# Substitutions in a minibinder against a DUF1878 protein

The starting design is a 91-residue helical minibinder that rests mainly its first and third helices against the target, a DUF1878 domain-containing protein from Eubacteriales.

Target sequence: MSFKELTKYRMQLLKVLSEKEFSLDFHIFAMEAVQDAQYISEEDAENVAKLIVDCANAGDGEDEIIEKARFKVDYEKYVFGVKKALYGLGVEDGRVENLMSLYKEDLMNAFNHGWSAECVAENMNDDY

Starting binder sequence: DESERALRELADEFFRIMKKLIKGIRTGSIEEIEKEIDRITSQFEEELDEVRKKSGQSDEDHQEFEDDFDEFFDGLTKIYEQQEERRKRRR

Co-folded model of the target and the binder:
């Protein structure tokens, strides 16, 4: 993987946002949101950067983009937390991915209702 | 491998510096920012050369780095000018 491939999504983000009249605080927010997602995975960082770019191109304002990007980052952290909890229960990789797929809608619902990742993982593992 | 890990670490450092420079727009002059960019560019070219020697990567990677830095500088300059226009409107 080249240096350009590793930097691509942040450079695209900077370019698109610099063509708009966003505040300096918003530029800082955007960089920090992508970095937060990177701690989860490079794919999540790319997806957050794409979300911000798409919202900016659609004409969304700063507050709308912040709300959507923060929600996406928080949810991906939650999903990652559920996976970690499943590994902590001794669940193997194949089963973890299967359970995460089976409970996709339930995960969003549990997130919105404030269930802990550990509680959700225990329920998922116990159902089978 | 060691080469891919070294490139990832270099990219992470580049992004940390990008964020620091964007934050610096709040208080710094364009001249100060340009001097810091020149220093960092020289340092990164040296570090990228070391990684390239170890990995056997082509000269294309070096050109891609220069293109990425030029693109970053252009974006940073646009952000700086926008903030200067806002300061003038508030006077």
């Amino acid at each position: 993987m080249s240096f350009k491939e590793l930097t691509k999504y942040r450079m695209q983000l900077l370019k698109v946002l610099s063509e708009k009249e966003f505040s300096l605080d918003f530029h800082i927010f955007a960089m920090e949101a992508v970095q937060d997602a990177q701690y989860i995975s490079e794919e999540d960082a790319e997806n957050v950067a794409k979300l911000i770019v798409d919202c900016a191109n659609a004409g969304d304002g700063e507050d709308e983009i912040i709300e959507k990007a923060r929600f996406k980052v928080d949810y991906e952290k939650y999903v990652f937390g559920v996976k970690k909890a499943l590994y902590g229960l001794g669940v193997e990789d194949g089963r973890v991915e299967n359970l995460m797929s089976l409970y996709k809608e339930d995960l969003m619902n549990a997130f919105n209702h404030g269930w802990s990742a550990e509680c959700v993982a225990e329920n998922m593992n116990d159902d089978y | 491998d060691e080469s891919e890990r070294a490139l990832r670490e270099l990219a992470d450092e580049f992004f940390r510096i990008m964020k620091k420079l964007i934050k610096g727009i709040r208080t710094g002059s364009i001249e100060e920012i340009e001097k810091e960019i020149d220093r960092i560019t020289s340092q990164f070219e040296e570090e990228l050369d070391e990684v390239r020697k170890k990995s056997g990567q082509s000269d294309e990677d070096h050109q891609e780095f220069e293109d990425d830095f030029d693109e970053f500088f252009d974006g940073l300059t646009k952000i700086y000018e926008q903030q200067e226009e806002r300061r003038k409107r508030r006077r």

Binder helix 1 covers a largely hydrophobic strip running from the target's F3 through M11, L14 and M31 to L24, with salt bridges to D25 and E32. Helix 3 runs alongside and hydrogen bonds to the target's backbone at S18, K20 and E21.

All structures and binding effects here are computed estimates, untested by experiment. Each mutant is built on and compared with the reference, the best design up to that point.

## D68I

D68I against the reference: a predicted binding advantage to the mutant. In helix 3, the aspartate touches the target's K4 and hydrogen bonds to T7, whereas isoleucine meets M11. Binder L7 also gains contact with the target's F3. Nonpolar contact appears to be worth more here than the hydrogen bond. D68I is carried forward.

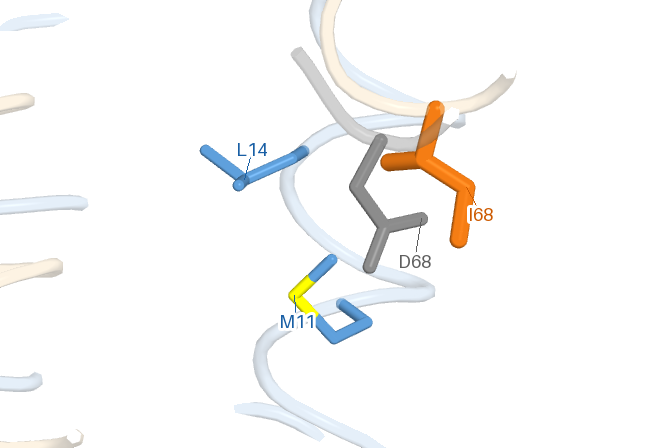
D68I near the target's M11 and L14, with the old binder superposed on the new pose (old side chain gray, new orange, target residues blue). Throughout, dashed lines are the polar contacts of just the one model drawn; a bond that most other predictions lack is treated as absent in the text.

## F15K

Carrying F15K, the binder is predicted to interact far more weakly than the reference. The helix 1 phenylalanine lies against the target's T7, R10, M11, L14 and M31. With lysine, no reliable binding arrangement emerges, probably because a charge replaces a ring in greasy surroundings. F15 stays.

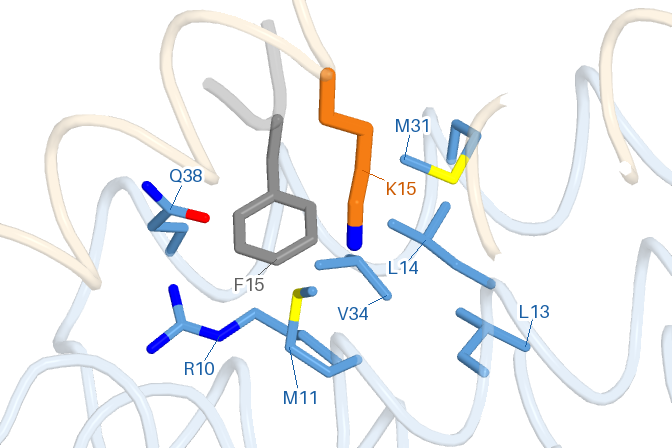
F15K, superposed on the earlier pose, near the target's R10, M11, L14 and M31.

## D12Q and F72E

Together, D12Q and F72E render the binder much less potent in the prediction. In the reference, D12 of helix 1 hydrogen bonds to the target's Q38, and F72 of helix 3 touches L14. The mutant cannot be placed with confidence. Glutamate beside a leucine is the likelier culprit, but neither substitution is isolated. Both are dropped.

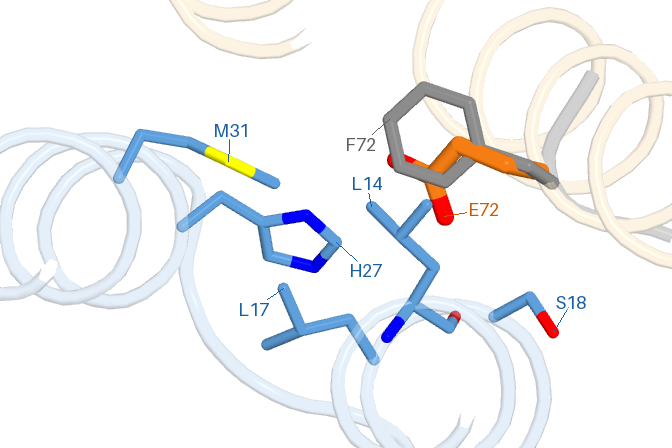
F72E near the target's L14, L17, H27 and M31.

## F44Y

When F44Y enters the binder, predicted affinity falls. Both rings touch the target's F3 from helix 2, but binder F15 loses contact with M31. The added hydroxyl may be poorly accommodated at this nonpolar site. F44 stays.

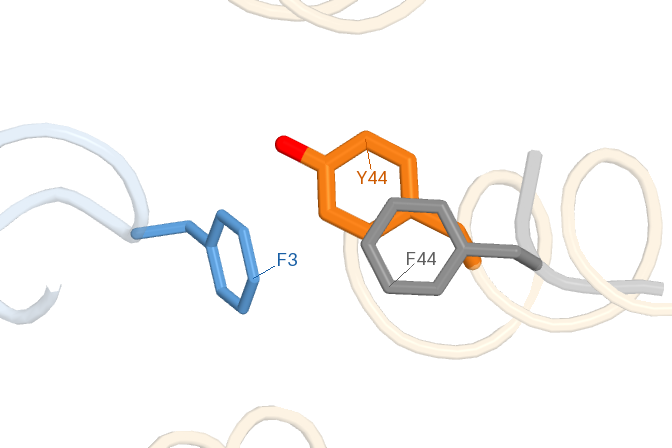
F44Y beside the target's F3.

## D12N and F72A

D12N with F72A, against the reference: the mutant has the advantage in modeled binding. Asparagine trades the hydrogen bond to the target's Q38 for bonds to R10 and E42, which suits an amide that both donates and accepts. Alanine only grazes M11 and L14, so a ring at binder position 72 is evidently dispensable. The credit cannot be divided, and both substitutions are carried forward.

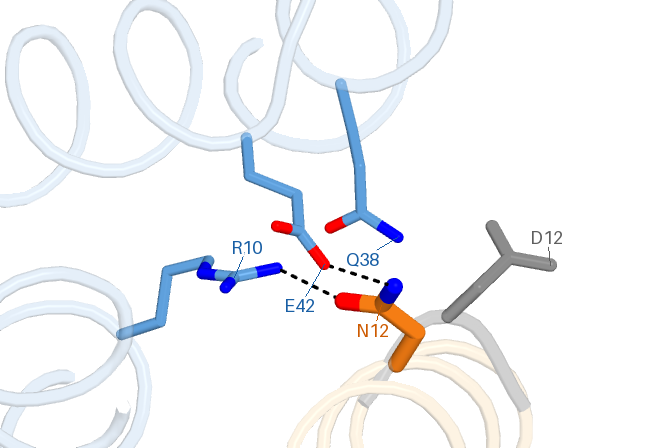
D12N with the target's R10, Q38 and E42.

## Q82R

With Q82R, the computed interaction is weaker than that of the reference. Arginine keeps the helix 3 hydrogen bonds to the target's S18 and K20 backbone and adds a salt bridge to E21. However, binder I22 and I79 both lose contact with L14, a loss that an exposed ion pair may not repay. Q82 stays.

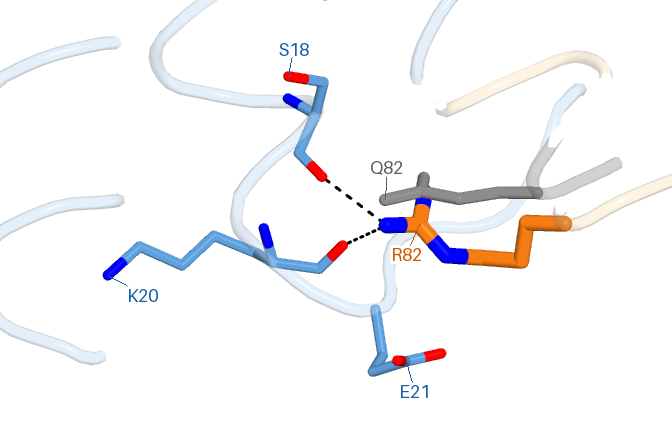
Q82R with the target's S18, K20 and E21.

## Q83L

Q83L leaves the binder's predicted potency about the same. Leucine retains this helix 3 position's contact with the target's L24 but gives up backbone hydrogen bonds to F22 and L24. Hydrophobic contact plausibly offsets their loss. The reference keeps Q83.

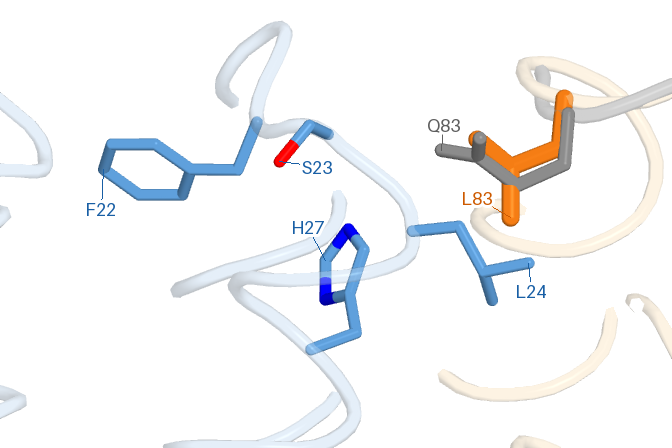
Q83L beside the target's F22, S23, L24 and H27.

## G75V

On introducing G75V, expected affinity rises. The helix 3 glycine scarcely reaches the target's L14, K15 and S18, while valine settles against L14 and K15. Binder K19 also regains a hydrogen bond to Q35. A compact nonpolar side chain probably fills a gap here. G75V is carried forward.

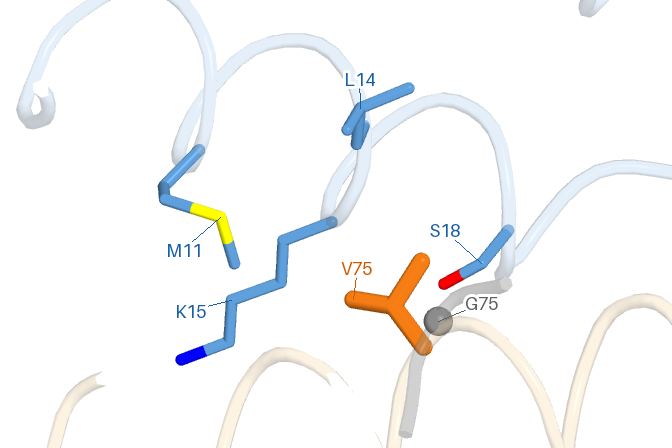
G75V facing the target's M11, L14, K15 and S18.

## I22L

I22L against the reference: a large predicted advantage to the reference. In helix 1, leucine keeps contact with the target's M31 and adds H27, while binder N12 loses its hydrogen bond to R10. These contacts do not explain so large a drop, though the different branching may fit poorly. I22 stays.

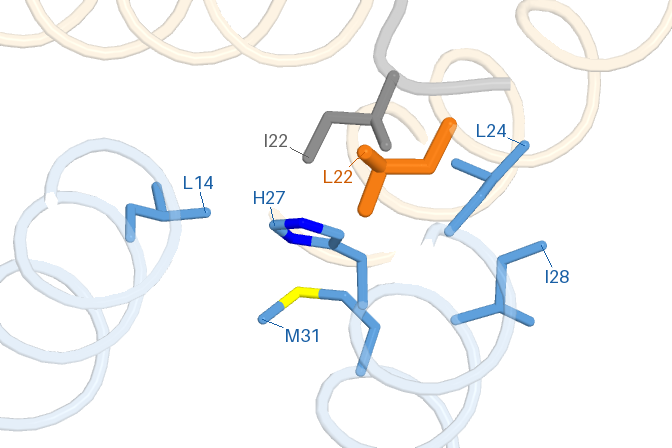
I22L among the target's L24, H27, I28 and M31.

## K78P

Carrying K78P, the binder forms a weaker modeled interaction than the reference. Proline still touches the target's S18 but cannot make the lysine's salt bridge to E19. Lacking a backbone amide hydrogen, it may also distort helix 3. K78 stays.

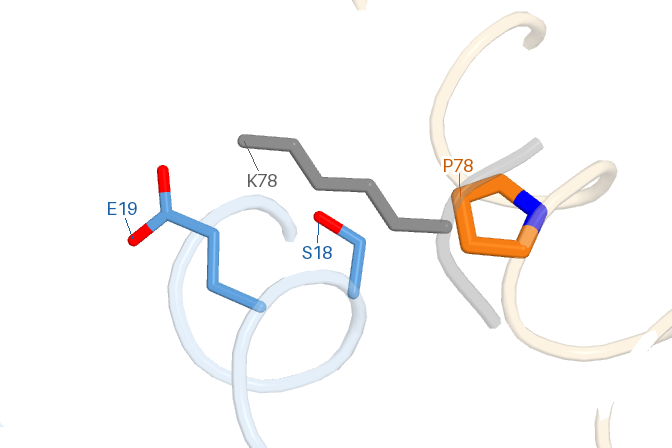
K78P beside the target's S18 and E19.

## F65A

F65A is predicted to make the binder more potent. The helix 3 phenylalanine touches the target's F3, whereas alanine has no persistent target contact. Binder F14 gains contact with T7. Other binder residues already surround F3, so removing a ring may relieve crowding. F65A is carried forward.

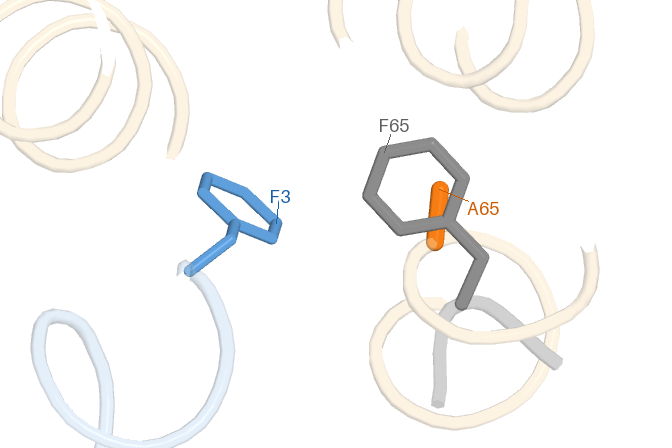
F65A near the target's F3.

## M18H

With M18H in the binder, computed affinity falls sharply. Both side chains reach the target's L14 from helix 1, but binder A11 loses L6 and F14 loses T7. A rigid, polar ring probably suits this hydrophobic site less well than flexible methionine. M18 stays.

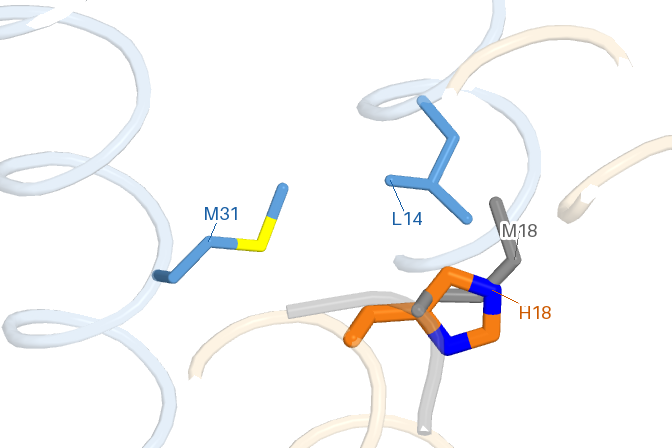
M18H near the target's L14 and M31.

## E64L and V75Y

E64L with V75Y, against the reference: predicted binding strongly favors the reference. Both lie in helix 3. Leucine keeps contact with the target's F3 but forfeits hydrogen bonds to S2 and the backbone of F3 and K4. Tyrosine reaches L14, S18, H27 and M31, hydrogen bonding to H27, while binder L10, A11 and F14 lose contacts. Lost polar anchoring, excess bulk or both could be responsible. Neither substitution is kept.

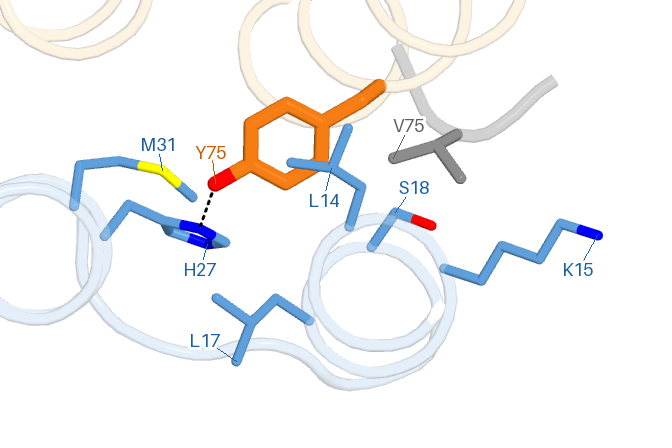
V75Y among the target's L14, S18, H27 and M31.

## L48S

The binder carrying L48S is expected to interact more weakly than the reference. Leucine touches the target's F3 from helix 2, and serine does not hold that contact. Binder E64 also loses hydrogen bonds to S2 and K4, suggesting that leucine helps seat the target's N-terminus. L48 stays.

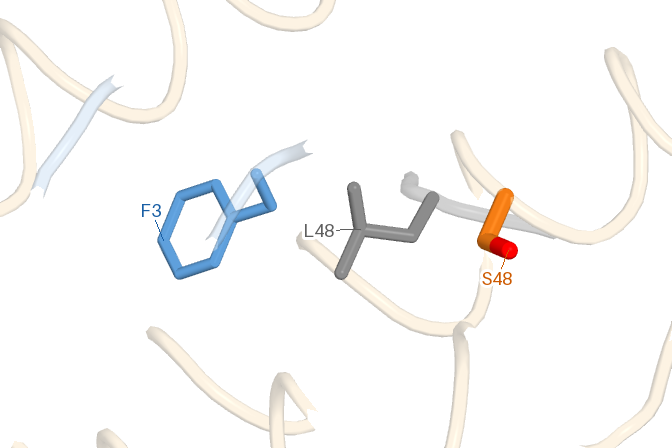
L48S near the target's F3.

## K23Y

K23Y renders the binder far less potent in the model. Tyrosine keeps the helix 1 contact with the target's I28 and adds a hydrogen bond to E32, but binder A11, N12 and F14 lose contacts with L6, Q38 and M11. The ring may shift the helix, and it removes a positive charge near acidic residues. K23 stays.

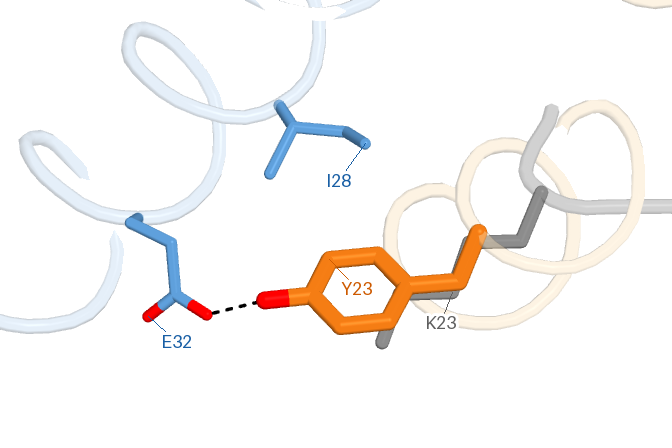
K23Y beside the target's I28 and E32.

## K78R

When K78R is introduced, predicted affinity holds. Arginine keeps the helix 3 contact with the target's S18 and adds a hydrogen bond to it. Either long, basic side chain seems acceptable near E19. The reference keeps K78.

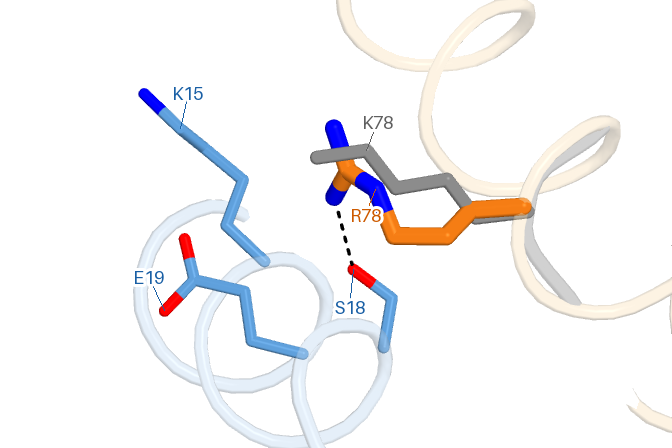
K78R with the target's K15, S18 and E19.

## The final design

The best design combines D12N, F65A, D68I, F72A and G75V. It is predicted to bind far better than the starting design, with a confidently modeled interface.

Final binder sequence: DESERALRELANEFFRIMKKLIKGIRTGSIEEIEKEIDRITSQFEEELDEVRKKSGQSDEDHQEAEDIFDEAFDVLTKIYEQQEERRKRRR

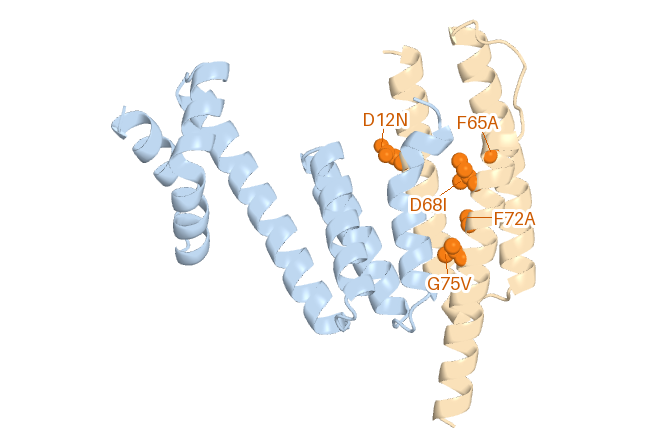
The final complex, with the target pale blue, the binder pale orange and the substituted side chains as orange spheres.

## What the target wants from a binder

The predictions favor well-fitted nonpolar side chains over the target's L14 and M31: phenylalanine at binder position 15, methionine at 18, isoleucine at 22 and valine at 75. Around the target's F3, they favor binder F44, L48 and I68, with a small residue at 65. Alanine also suffices at 72, where it was tested alongside N12.

Polar residues line the margins. In the favored design, binder N12 bonds to the target's R10 and Q38, K19 to E32 and Q35, E64 to the N-terminus, and Q82 to the S18 and K20 backbone. Lysine is preferred to tyrosine at binder position 23, while 78 accepts lysine or arginine and 83 accepts glutamine or leucine.

The predictions disfavor charged or polar groups at the hydrophobic positions, proline within helix 3, and even the change from isoleucine to leucine at 22. An added hydrogen bond or salt bridge is no assurance of better predicted binding, particularly when contacts elsewhere are lost.